# Mutations in an antibody Fv directed at a KH domain-containing protein

Target, a KH domain-containing protein from the Patescibacteria group: MKDLLQFIIANITGSSDFEIDENREDSRVTYEVKTDPSIIGLVIGKEGKTIKNIRKILSVRATLEKVGVNISINPKEA

Starting Fv, with heavy (H:) and light (L:) chains each numbered sequentially and target residues left unprefixed: VH: EVQLQQSGAELVKPGASVKLSCTASGFSITDKYMHWVKQRPEQGLEWIGRISADLGITKYDPKFQGKATITADTSSNAAYLQLSSLTSEDTAVYFCARYYDDVIYWGQGTLVTVSS VL: DIVLTQSPASLAVSLGQRATISCRASESLSFEGITLLHWYQQKPGQPPKLLIYRASRLASGIPTRFSGSGSRTDFTLTINPVEADDVATYYCQQTMSDLFAFGGGTKLEIK

This is the structural model for those sequences.
């Protein structure tokens, strides 16, 4: 799942200037995506449509792996 | 120290093309988006577009599609703005910029004057 | 694309008084606690200078008499108290959309 998320974000933003932190606990996986603040709008998209679609894609994959998934997006701290 | 150094002022004739440069120091242009902004005399700021030098991906405001071409040269650590089919409406100061959350680095601006 | 409408187009404020500048967006600039609206100051012959980022965060080296507020579609830049050095044009900018955009600008003068 992490590799899929990384591939999607790199292609949406056209940049590798982001980090993905994975926290796996029991049957849950949480990904925190930290992006350059100047490009975070590309990951979110208008009305959150892009991040909502990313969550749907990862949800399908998470179901196949029998885990819950949560994805948060934050700007990198300076 | 991060700096953006832009090329000198241009005086050009209608119908010609011009290519402006923006050279970065203190960072690699492959690490960040490079942006171009237009400002006509006594007018507001207009975002032209951006380039990701890493992937070579550009995005333009539709107003500048066909007018502006943004490129980058990673070996010279520079971004470029080419303006084609120049008219008097292209007379402006052109800024390059690198955006970062609480700090934005701007070039000093390049004046392009289109005169017959 | 997201349209930004600034008001007023110009204002004159006495030294020591409060100036208030408005920016309205055609679509929400806020999502899940993140707001992508920024404020710039520009003086003649200079590039723009960042004042406020993400609606309310003060940029490095900017005095606390500058402040920003608002969310979603309605945003305000406040200068209190106004000083002579504040004579400039002020722009809002959104970075929520794939197409960045600036507001039309607000010219501040001392009366």
């Amino acid at each position: 799942m992490k590799d899929l998320l990384q591939f999607i974000i790199a292609n949406i933003t056209g940049s590798s200037d982001f980090e993905i932190d994975e926290n796996r606990e029991d049957s849950r996986v949480t990904y925190e995506v930290k992006t350059d603040p100047s490009i975070i709008g590309l990951v979110i998209g208008k009305e959150g449509k892009t991040i909502k679609n990313i969550r749907k894609i990862l949800s399908v994959r998470a179901t196949l792996e029998k885990v819950g998934v949560n994805i948060s997006i934050n700007p990198k701290e300076a | 120290e991060v700096q953006l150094q832009q090329s000198g002022a241009e005086l050009v004739k209608p119908g010609a093309s011009v290519k402006l440069s923006c050279t970065a120091s203190g960072f690699s242009i492959t690490d960040k988006y490079m942006h171009w902004v237009k400002q006509r005399p006594e007018q507001g700021l207009e975002w032209i577009g951006r380039i990701s030098a890493d992937l070579g991906i550009t995005k333009y405001d539709p107003k500048f599609q066909g007018k502006a071409t943004i490129t980058a040269d990673t070996s010279s650590n520079a971004a470029y703005l080419q303006l084609s089919s120049l008219t008097s409406e292209d007379t402006a100061v052109y800024f390059c910029a690198r955006y970062y959350d609480d700090v934005i680095y701007w070039g000093q601006g390049t004046l392009v004057t289109v005169s017959s | 694309d997201i349209v930004l409408t600034q008001s007023p187009a110009s204002l004159a404020v006495s030294l020591g008084q409060r100036a208030t500048i408005s920016c309205r967006a055609s679509e929400s600039l806020s999502f899940e606690g993140i707001t992508l609206l920024h404020w710039y100051q520009q003086k003649p012959g200079q590039p723009p200078k960042l004042l406020i980022y993400r609606a309310s965060r003060l940029a490095s080296g900017i005095p606390t008499r500058f402040s920003g507020s608002g969310s979603r579609t309605d945003f305000t830049l406040t200068i209190n108290p106004v000083e002579a050095d504040d004579v400039a044009t002020y722009y809002c900018q959104q970075t929520m959309s794939d197409l960045f955009a600036f507001g039309g600008g607000t010219k501040l003068e001392i009366k």

All structures and changes in binding described here were computed, not measured.

## H:Tyr100 to Ala, L:Phe31 to Tyr and L:Arg54 to Glu

When H:Tyr100 to Ala, L:Phe31 to Tyr and L:Arg54 to Glu were introduced, the complex was predicted to be about as tight as before. In CDR-H3, alanine gave up the tyrosine's packing against target Asp36 and Ala78. In CDR-L1, tyrosine kept the phenylalanine's contacts with Ile44, Glu47, Gly48 and Ile51, but not Lys52. Position 54 of CDR-L2 still rested on Pro75 despite its reversed charge. The starting design remained the baseline.

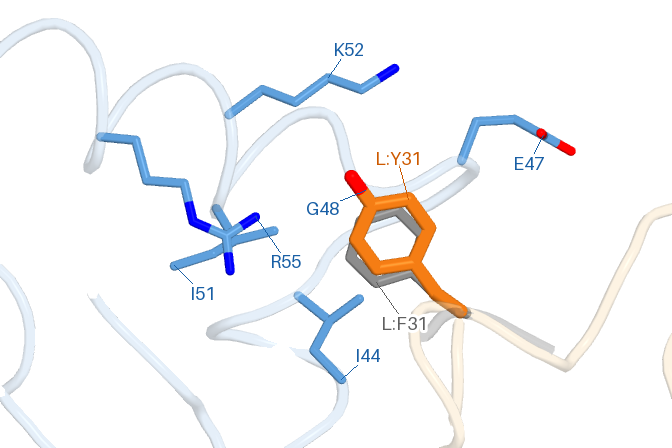
L:Phe31 to Tyr beside Ile44, Glu47, Gly48, Ile51, Lys52 and Arg55, with the old side chain gray, the new one orange and target residues blue. Throughout, dashed lines are the polar contacts of just the one model drawn; some don't hold up in repeat predictions, and the text doesn't count them.

## H:Tyr33 to Arg

Per the model, H:Tyr33 to Arg probably left recognition of the target intact. The CDR-H1 tyrosine had hydrogen-bonded to the Thr13 backbone and lain against Ile39 and Leu42. Arginine kept Ile39, hydrogen-bonded to Ser15 and Ser38, and formed a salt bridge with Asp36, while H:Ser52 lost its bond to Gly14. Gains and losses apparently balanced, and the tyrosine stayed.

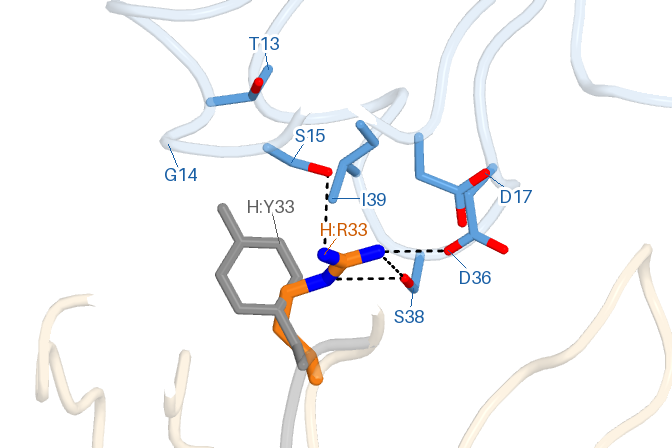
H:Tyr33 to Arg among target Thr13, Ser15, Asp36, Ser38 and Ile39.

## L:Phe100 to Trp

Our model estimated that L:Phe100 to Trp did not appreciably change binding. This CDR-L3 phenylalanine only grazed Ser38, and the larger indole found no lasting contact. L:Arg54 gained a salt bridge with Glu77, without net benefit. The baseline was unchanged.

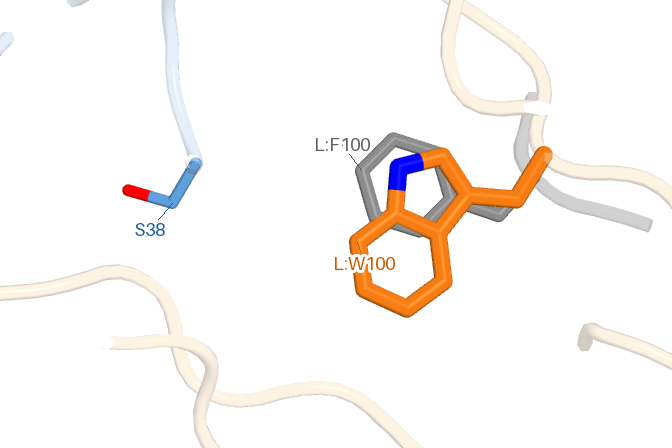
L:Phe100 to Trp near target Ser38.

## L:Asp98 to Asn

With L:Asp98 to Asn, the modelled complex was neither clearly tighter nor weaker. The CDR-L3 aspartate had brushed Leu42, whereas its neutral amide counterpart made no persistent contact. The charge seemed to matter little in this setting, and the mutation was not kept.

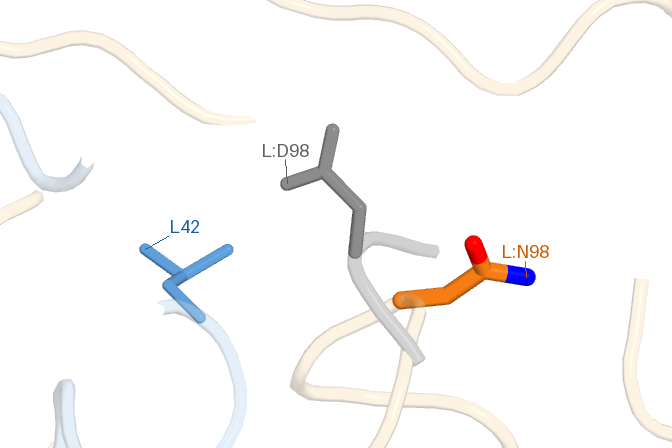
L:Asp98 to Asn near target Leu42.

## H:Leu55 to Phe and H:Tyr99 to Ala

Per the model, H:Leu55 to Phe with H:Tyr99 to Ala probably enhanced recognition. In CDR-H2, leucine had touched only Gly14, but phenylalanine extended across the loop of Gly14, Ser15 and Ser16. Such small residues leave the backbone accessible to a flat ring. In CDR-H3, position 99 lost its backbone hydrogen bond to Ser38 and only skimmed Asp36. The broader packing was a plausible source of the gain, though neither mutation was tested alone. Both entered the baseline.

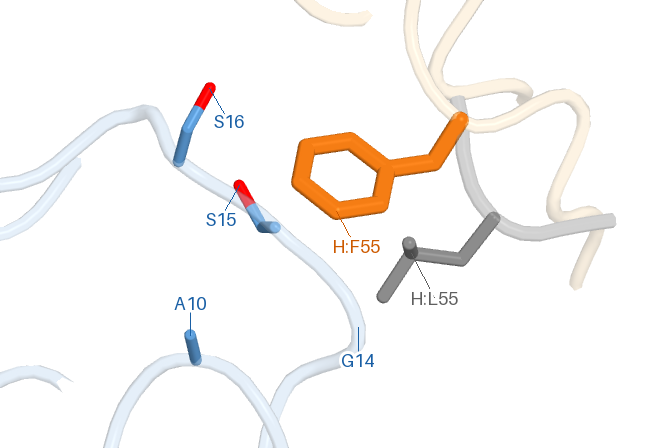
H:Leu55 to Phe beside target Ala10, Gly14, Ser15 and Ser16.

## H:Ile57 to Val, L:Glu27 to Asp and L:Leu36 to Val

Our model estimated that H:Ile57 to Val, L:Glu27 to Asp and L:Leu36 to Val together greatly diminished binding. In the baseline, the CDR-H2 isoleucine had met Gly14, while in CDR-L1 the glutamate paired with Lys46 and the leucine covered Ile40. Each replacement was a carbon shorter and may have fallen short of its partner, but the variant could not be placed reliably on the target. It was discarded.

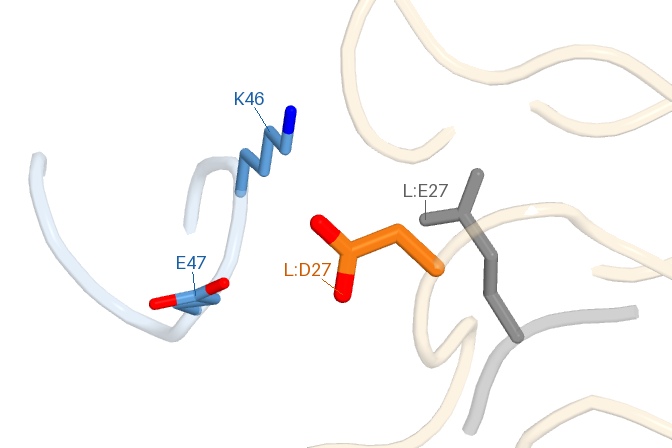
L:Glu27 to Asp near target Lys46 and Glu47.

## H:His35 to Leu, H:Asp101 to Tyr and L:Ile34 to Tyr

When H:His35 to Leu, H:Asp101 to Tyr and L:Ile34 to Tyr were combined, the predicted complex was much weaker. The CDR-H1 histidine had lain at the edge of Ser38, the CDR-H3 aspartate against Pro37, and the CDR-L1 isoleucine against helical Ile40 and Ile44. The bulky tyrosines may have crowded these sites, although no dependable structure emerged to show it. The baseline stood.

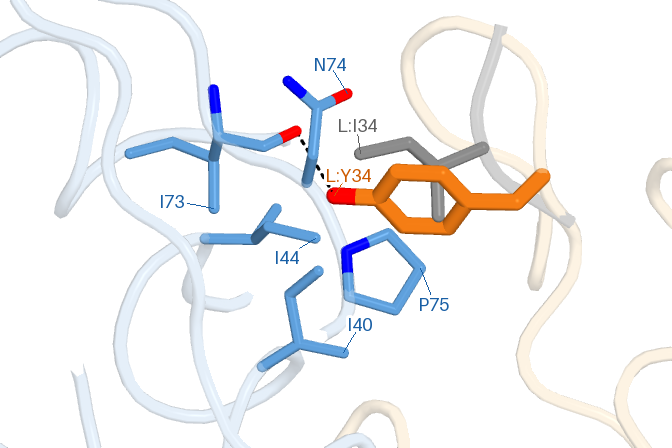
L:Ile34 to Tyr near target Ile40, Ile44, Ile73, Asn74 and Pro75.

## L:Phe100 to Asn

Per the model, L:Phe100 to Asn probably made little difference to recognition. The ring now rested on Ser38, which the smaller, polar asparagine scarcely reached. A new hydrogen bond from H:His35 to that serine may have compensated. Phenylalanine was retained.

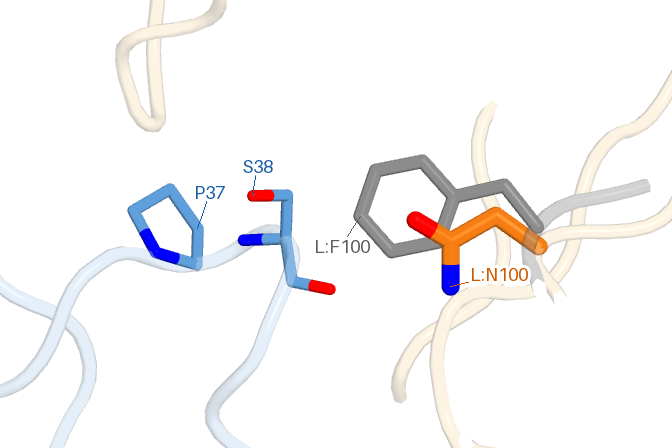
L:Phe100 to Asn beside target Pro37 and Ser38.

## H:Asp54 to Tyr and L:Phe100 to Leu

Our model estimated that H:Asp54 to Tyr with L:Phe100 to Leu diminished binding. The first put a large ring where a CDR-H2 aspartate had lightly touched Ser16, and the second removed the ring lying on Ser38. No trustworthy binding geometry was found, so the contacts could not apportion the loss. Neither was kept.

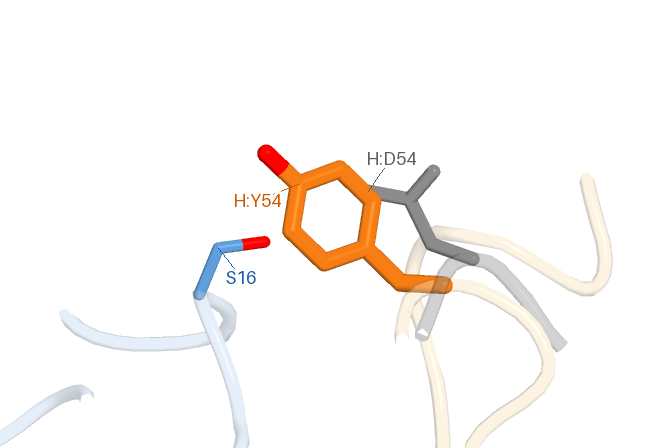
H:Asp54 to Tyr near target Ser16, with the variant laid onto the earlier design's pose.

## L:Met96 to Phe

When L:Met96 to Phe was introduced alone, the computed complex was tighter. Both side chains reached from CDR-L3 to Ile44, but a rigid ring may have covered this hydrophobic helix residue better than flexible methionine did. Elsewhere, H:His35 gained a hydrogen bond to Ser38, and H:Asp101 moved from Pro37 to Pro75 and bonded backbone to backbone with Lys76. The gain came despite loss of the salt bridge between L:Glu27 and Lys46. This variant became the baseline.

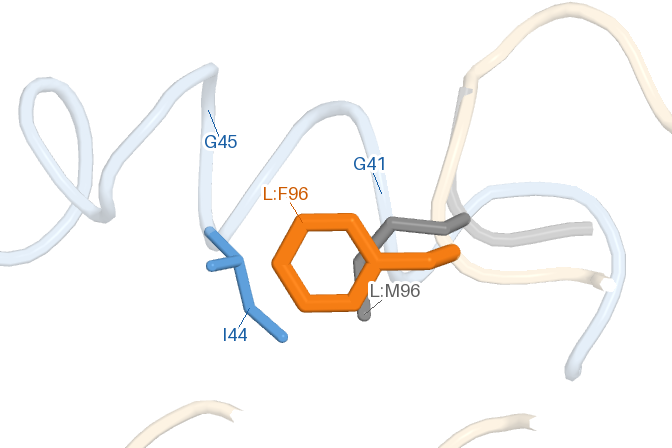
L:Met96 to Phe beside target Gly41, Ile44 and Gly45.

## L:Phe100 to Leu

Per the model, L:Phe100 to Leu by itself probably impaired recognition severely. The ring on Ser38 was removed, and no credible complex resulted. That contact did not explain the outcome, since tryptophan and asparagine had been tolerated on earlier baselines. Branched leucine may have fitted poorly within the Fv itself. It was rejected.

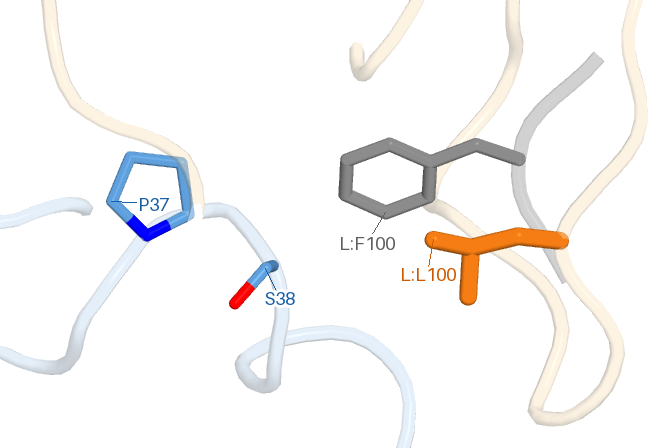
L:Phe100 to Leu near target Pro37 and Ser38.

## L:Asp98 to Ser

Our model estimated that L:Asp98 to Ser diminished binding. Aspartate now lay against Leu42, which the shorter serine hardly reached. H:His35 also lost its bond to Ser38, and H:Asp101 slipped from Pro75 back to Pro37. These wider shifts may have mattered more than the local one. The baseline kept its aspartate.

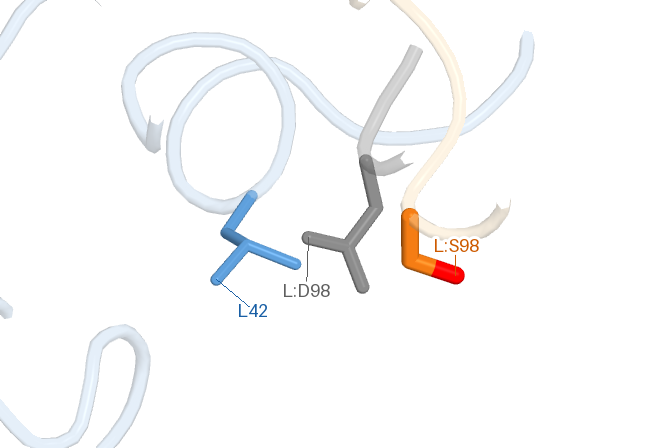
L:Asp98 to Ser beside target Leu42.

## H:Tyr100 to Phe, L:Asp98 to Ser and L:Phe100 to Trp

With H:Tyr100 to Phe, L:Asp98 to Ser and L:Phe100 to Trp, the predicted complex was weaker. The tyrosine had packed against Glu77 and Ala78, whereas phenylalanine, lacking the hydroxyl, only grazed Asp36 and Pro37. The light-chain mutations loosened contact with Leu42 and Ser38. Because serine alone had been unfavorable on this baseline, the aromatic exchanges could not be blamed with confidence. None was adopted.

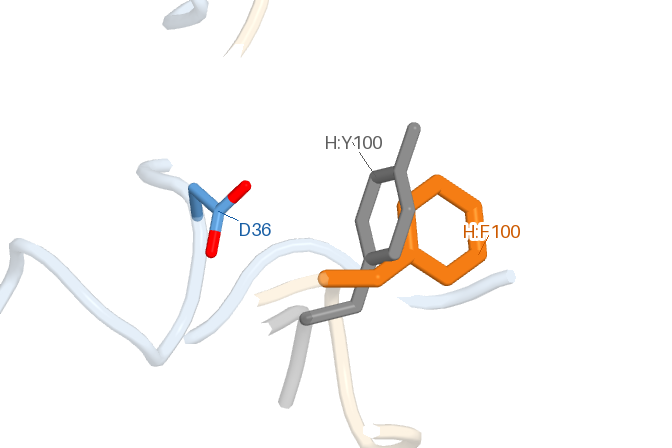
H:Tyr100 to Phe near target Asp36, with the old binder laid onto the new pose.

## L:Phe31 to Trp and L:Ile34 to Val

Per the model, L:Phe31 to Trp with L:Ile34 to Val probably impaired recognition greatly. Tryptophan kept the contacts with Ile44, Gly48, Ile51 and Lys52 and added Glu47. Valine met Pro75, where isoleucine had skimmed the strand at Ile73 and Asn74. However, H:Tyr100 lost Glu77, and H:Asp101 lost Pro75 and its bond to Lys76. The altered CDR-L1 may have shifted the Fv at the expense of CDR-H3, though the contacts hardly accounted for so large a loss. The baseline was retained.

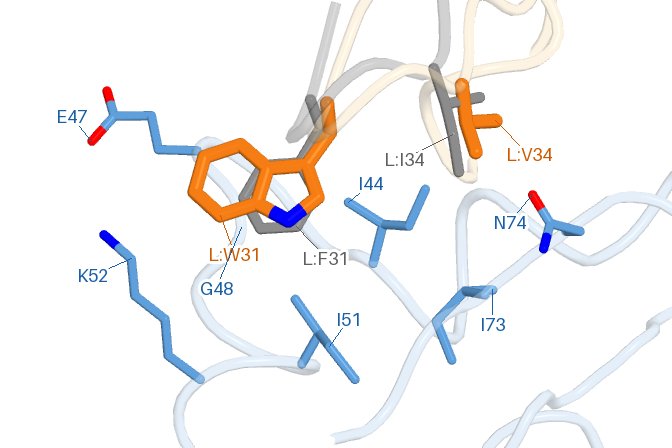
L:Phe31 to Trp and L:Ile34 to Val among target Ile44, Glu47, Gly48, Ile51, Lys52, Ile73 and Asn74.

## H:Ala53 to Val, H:Ala99 to Phe and H:Ile104 to Thr

Our model estimated that H:Ala53 to Val, H:Ala99 to Phe and H:Ile104 to Thr together boosted binding. Position 53 in CDR-H2 and position 104 in CDR-H3 had no stable target contact before or after. Position 99 merely exchanged a glancing contact with Pro37 for similar ones with Asp36 and Ser38. The contacts left the gain unexplained, although better support of the loops was possible. All three were carried forward.

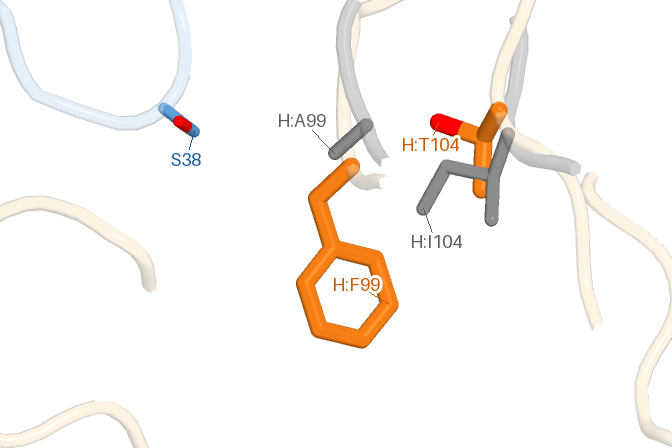
H:Ala99 to Phe and H:Ile104 to Thr shown with target Ser38, the old binder laid onto the new pose.

## L:Asp98 to Ser

When L:Asp98 to Ser was introduced into this baseline, the modelled complex was tighter. As before, serine largely withdrew from Leu42, and this time H:Tyr33 lost contact with Ser15. No new interaction explained the gain. The same mutation had given the opposite result before the latest heavy-chain mutations, so its effect evidently depended on that background. Serine joined the baseline.

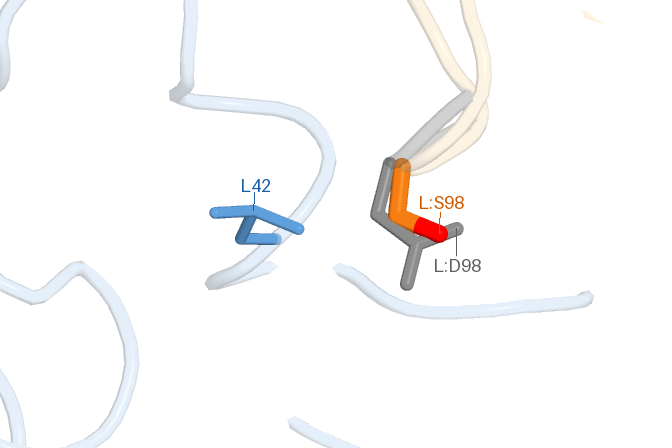
L:Asp98 to Ser next to target Leu42.

## H:Tyr100 to His and L:Phe96 to Lys

Per the model, H:Tyr100 to His with L:Phe96 to Lys probably impaired recognition severely. Histidine preserved packing against Asp36, Pro37 and Ala78 but lost the tyrosine's contact and hydrogen bond with Asp17, which also lost its salt bridge to H:Lys32. Lysine only skirted Gly41, Ile44 and Gly45, replacing a well-seated ring with a charge beside a nonpolar surface. Either mutation could have been costly, and neither was kept.

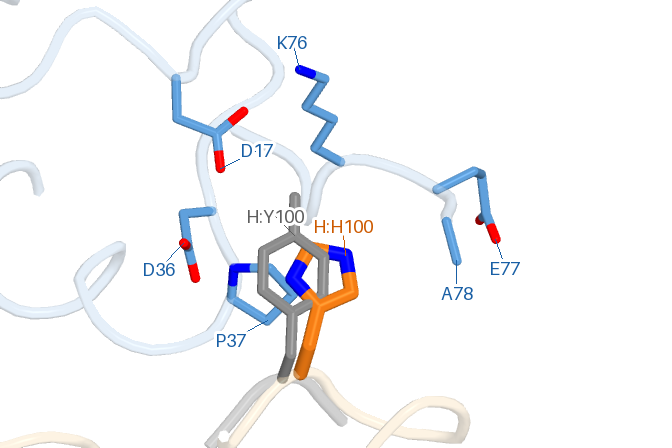
H:Tyr100 to His among target Asp17, Asp36, Pro37, Lys76, Glu77 and Ala78.

## The final design and the target's preferences

The best design carried H:Ala53 to Val, H:Leu55 to Phe, H:Tyr99 to Phe (by way of Ala), H:Ile104 to Thr, L:Met96 to Phe and L:Asp98 to Ser. It was predicted to bind far better than the start, with a confidently modelled interface.

Final sequence: VH: EVQLQQSGAELVKPGASVKLSCTASGFSITDKYMHWVKQRPEQGLEWIGRISVDFGITKYDPKFQGKATITADTSSNAAYLQLSSLTSEDTAVYFCARFYDDVTYWGQGTLVTVSS VL: DIVLTQSPASLAVSLGQRATISCRASESLSFEGITLLHWYQQKPGQPPKLLIYRASRLASGIPTRFSGSGSRTDFTLTINPVEADDVATYYCQQTFSSLFAFGGGTKLEIK

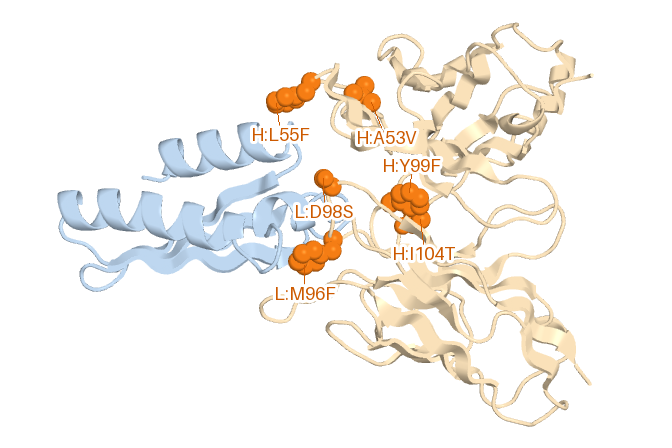
The whole final complex, with the target pale blue, the binder pale orange and side chains that differ from the start as orange spheres.

The predictions favored nonpolar cover for the target's helical surface. L:Phe31, L:Ile34 and L:Phe96 converged on Ile44, with L:Leu36 on Ile40 and L:Glu32 pairing with nearby Arg55. Phenylalanine at L:96 was the best-supported choice, having improved predicted binding on its own.

On the heavy-chain side, the predictions favored a flat ring at H:55 over Gly14 and Ser15, flanked by small polar residues: H:Ser52 bonded to the Gly14 backbone and H:Asp54 to Ser16. Acidic Asp17 was met by H:Lys32 and H:Tyr100, the latter also packing against Asp36, Pro37 and Ala78. H:Tyr33 engaged Thr13 and Ile39, although arginine had served about equally well.

The predictions argued against leucine at L:100 and, less certainly because they were tested only in combinations, against lysine at L:96, tryptophan at L:31, resizing L:Ile34, adding bulk at H:54 or H:101, and shortening the side chains that met Gly14, Ile40 and Lys46. Serine at L:98 was favored only with the final heavy chain, so a choice at the edge of this interface needed reassessing when the rest of the binder changed.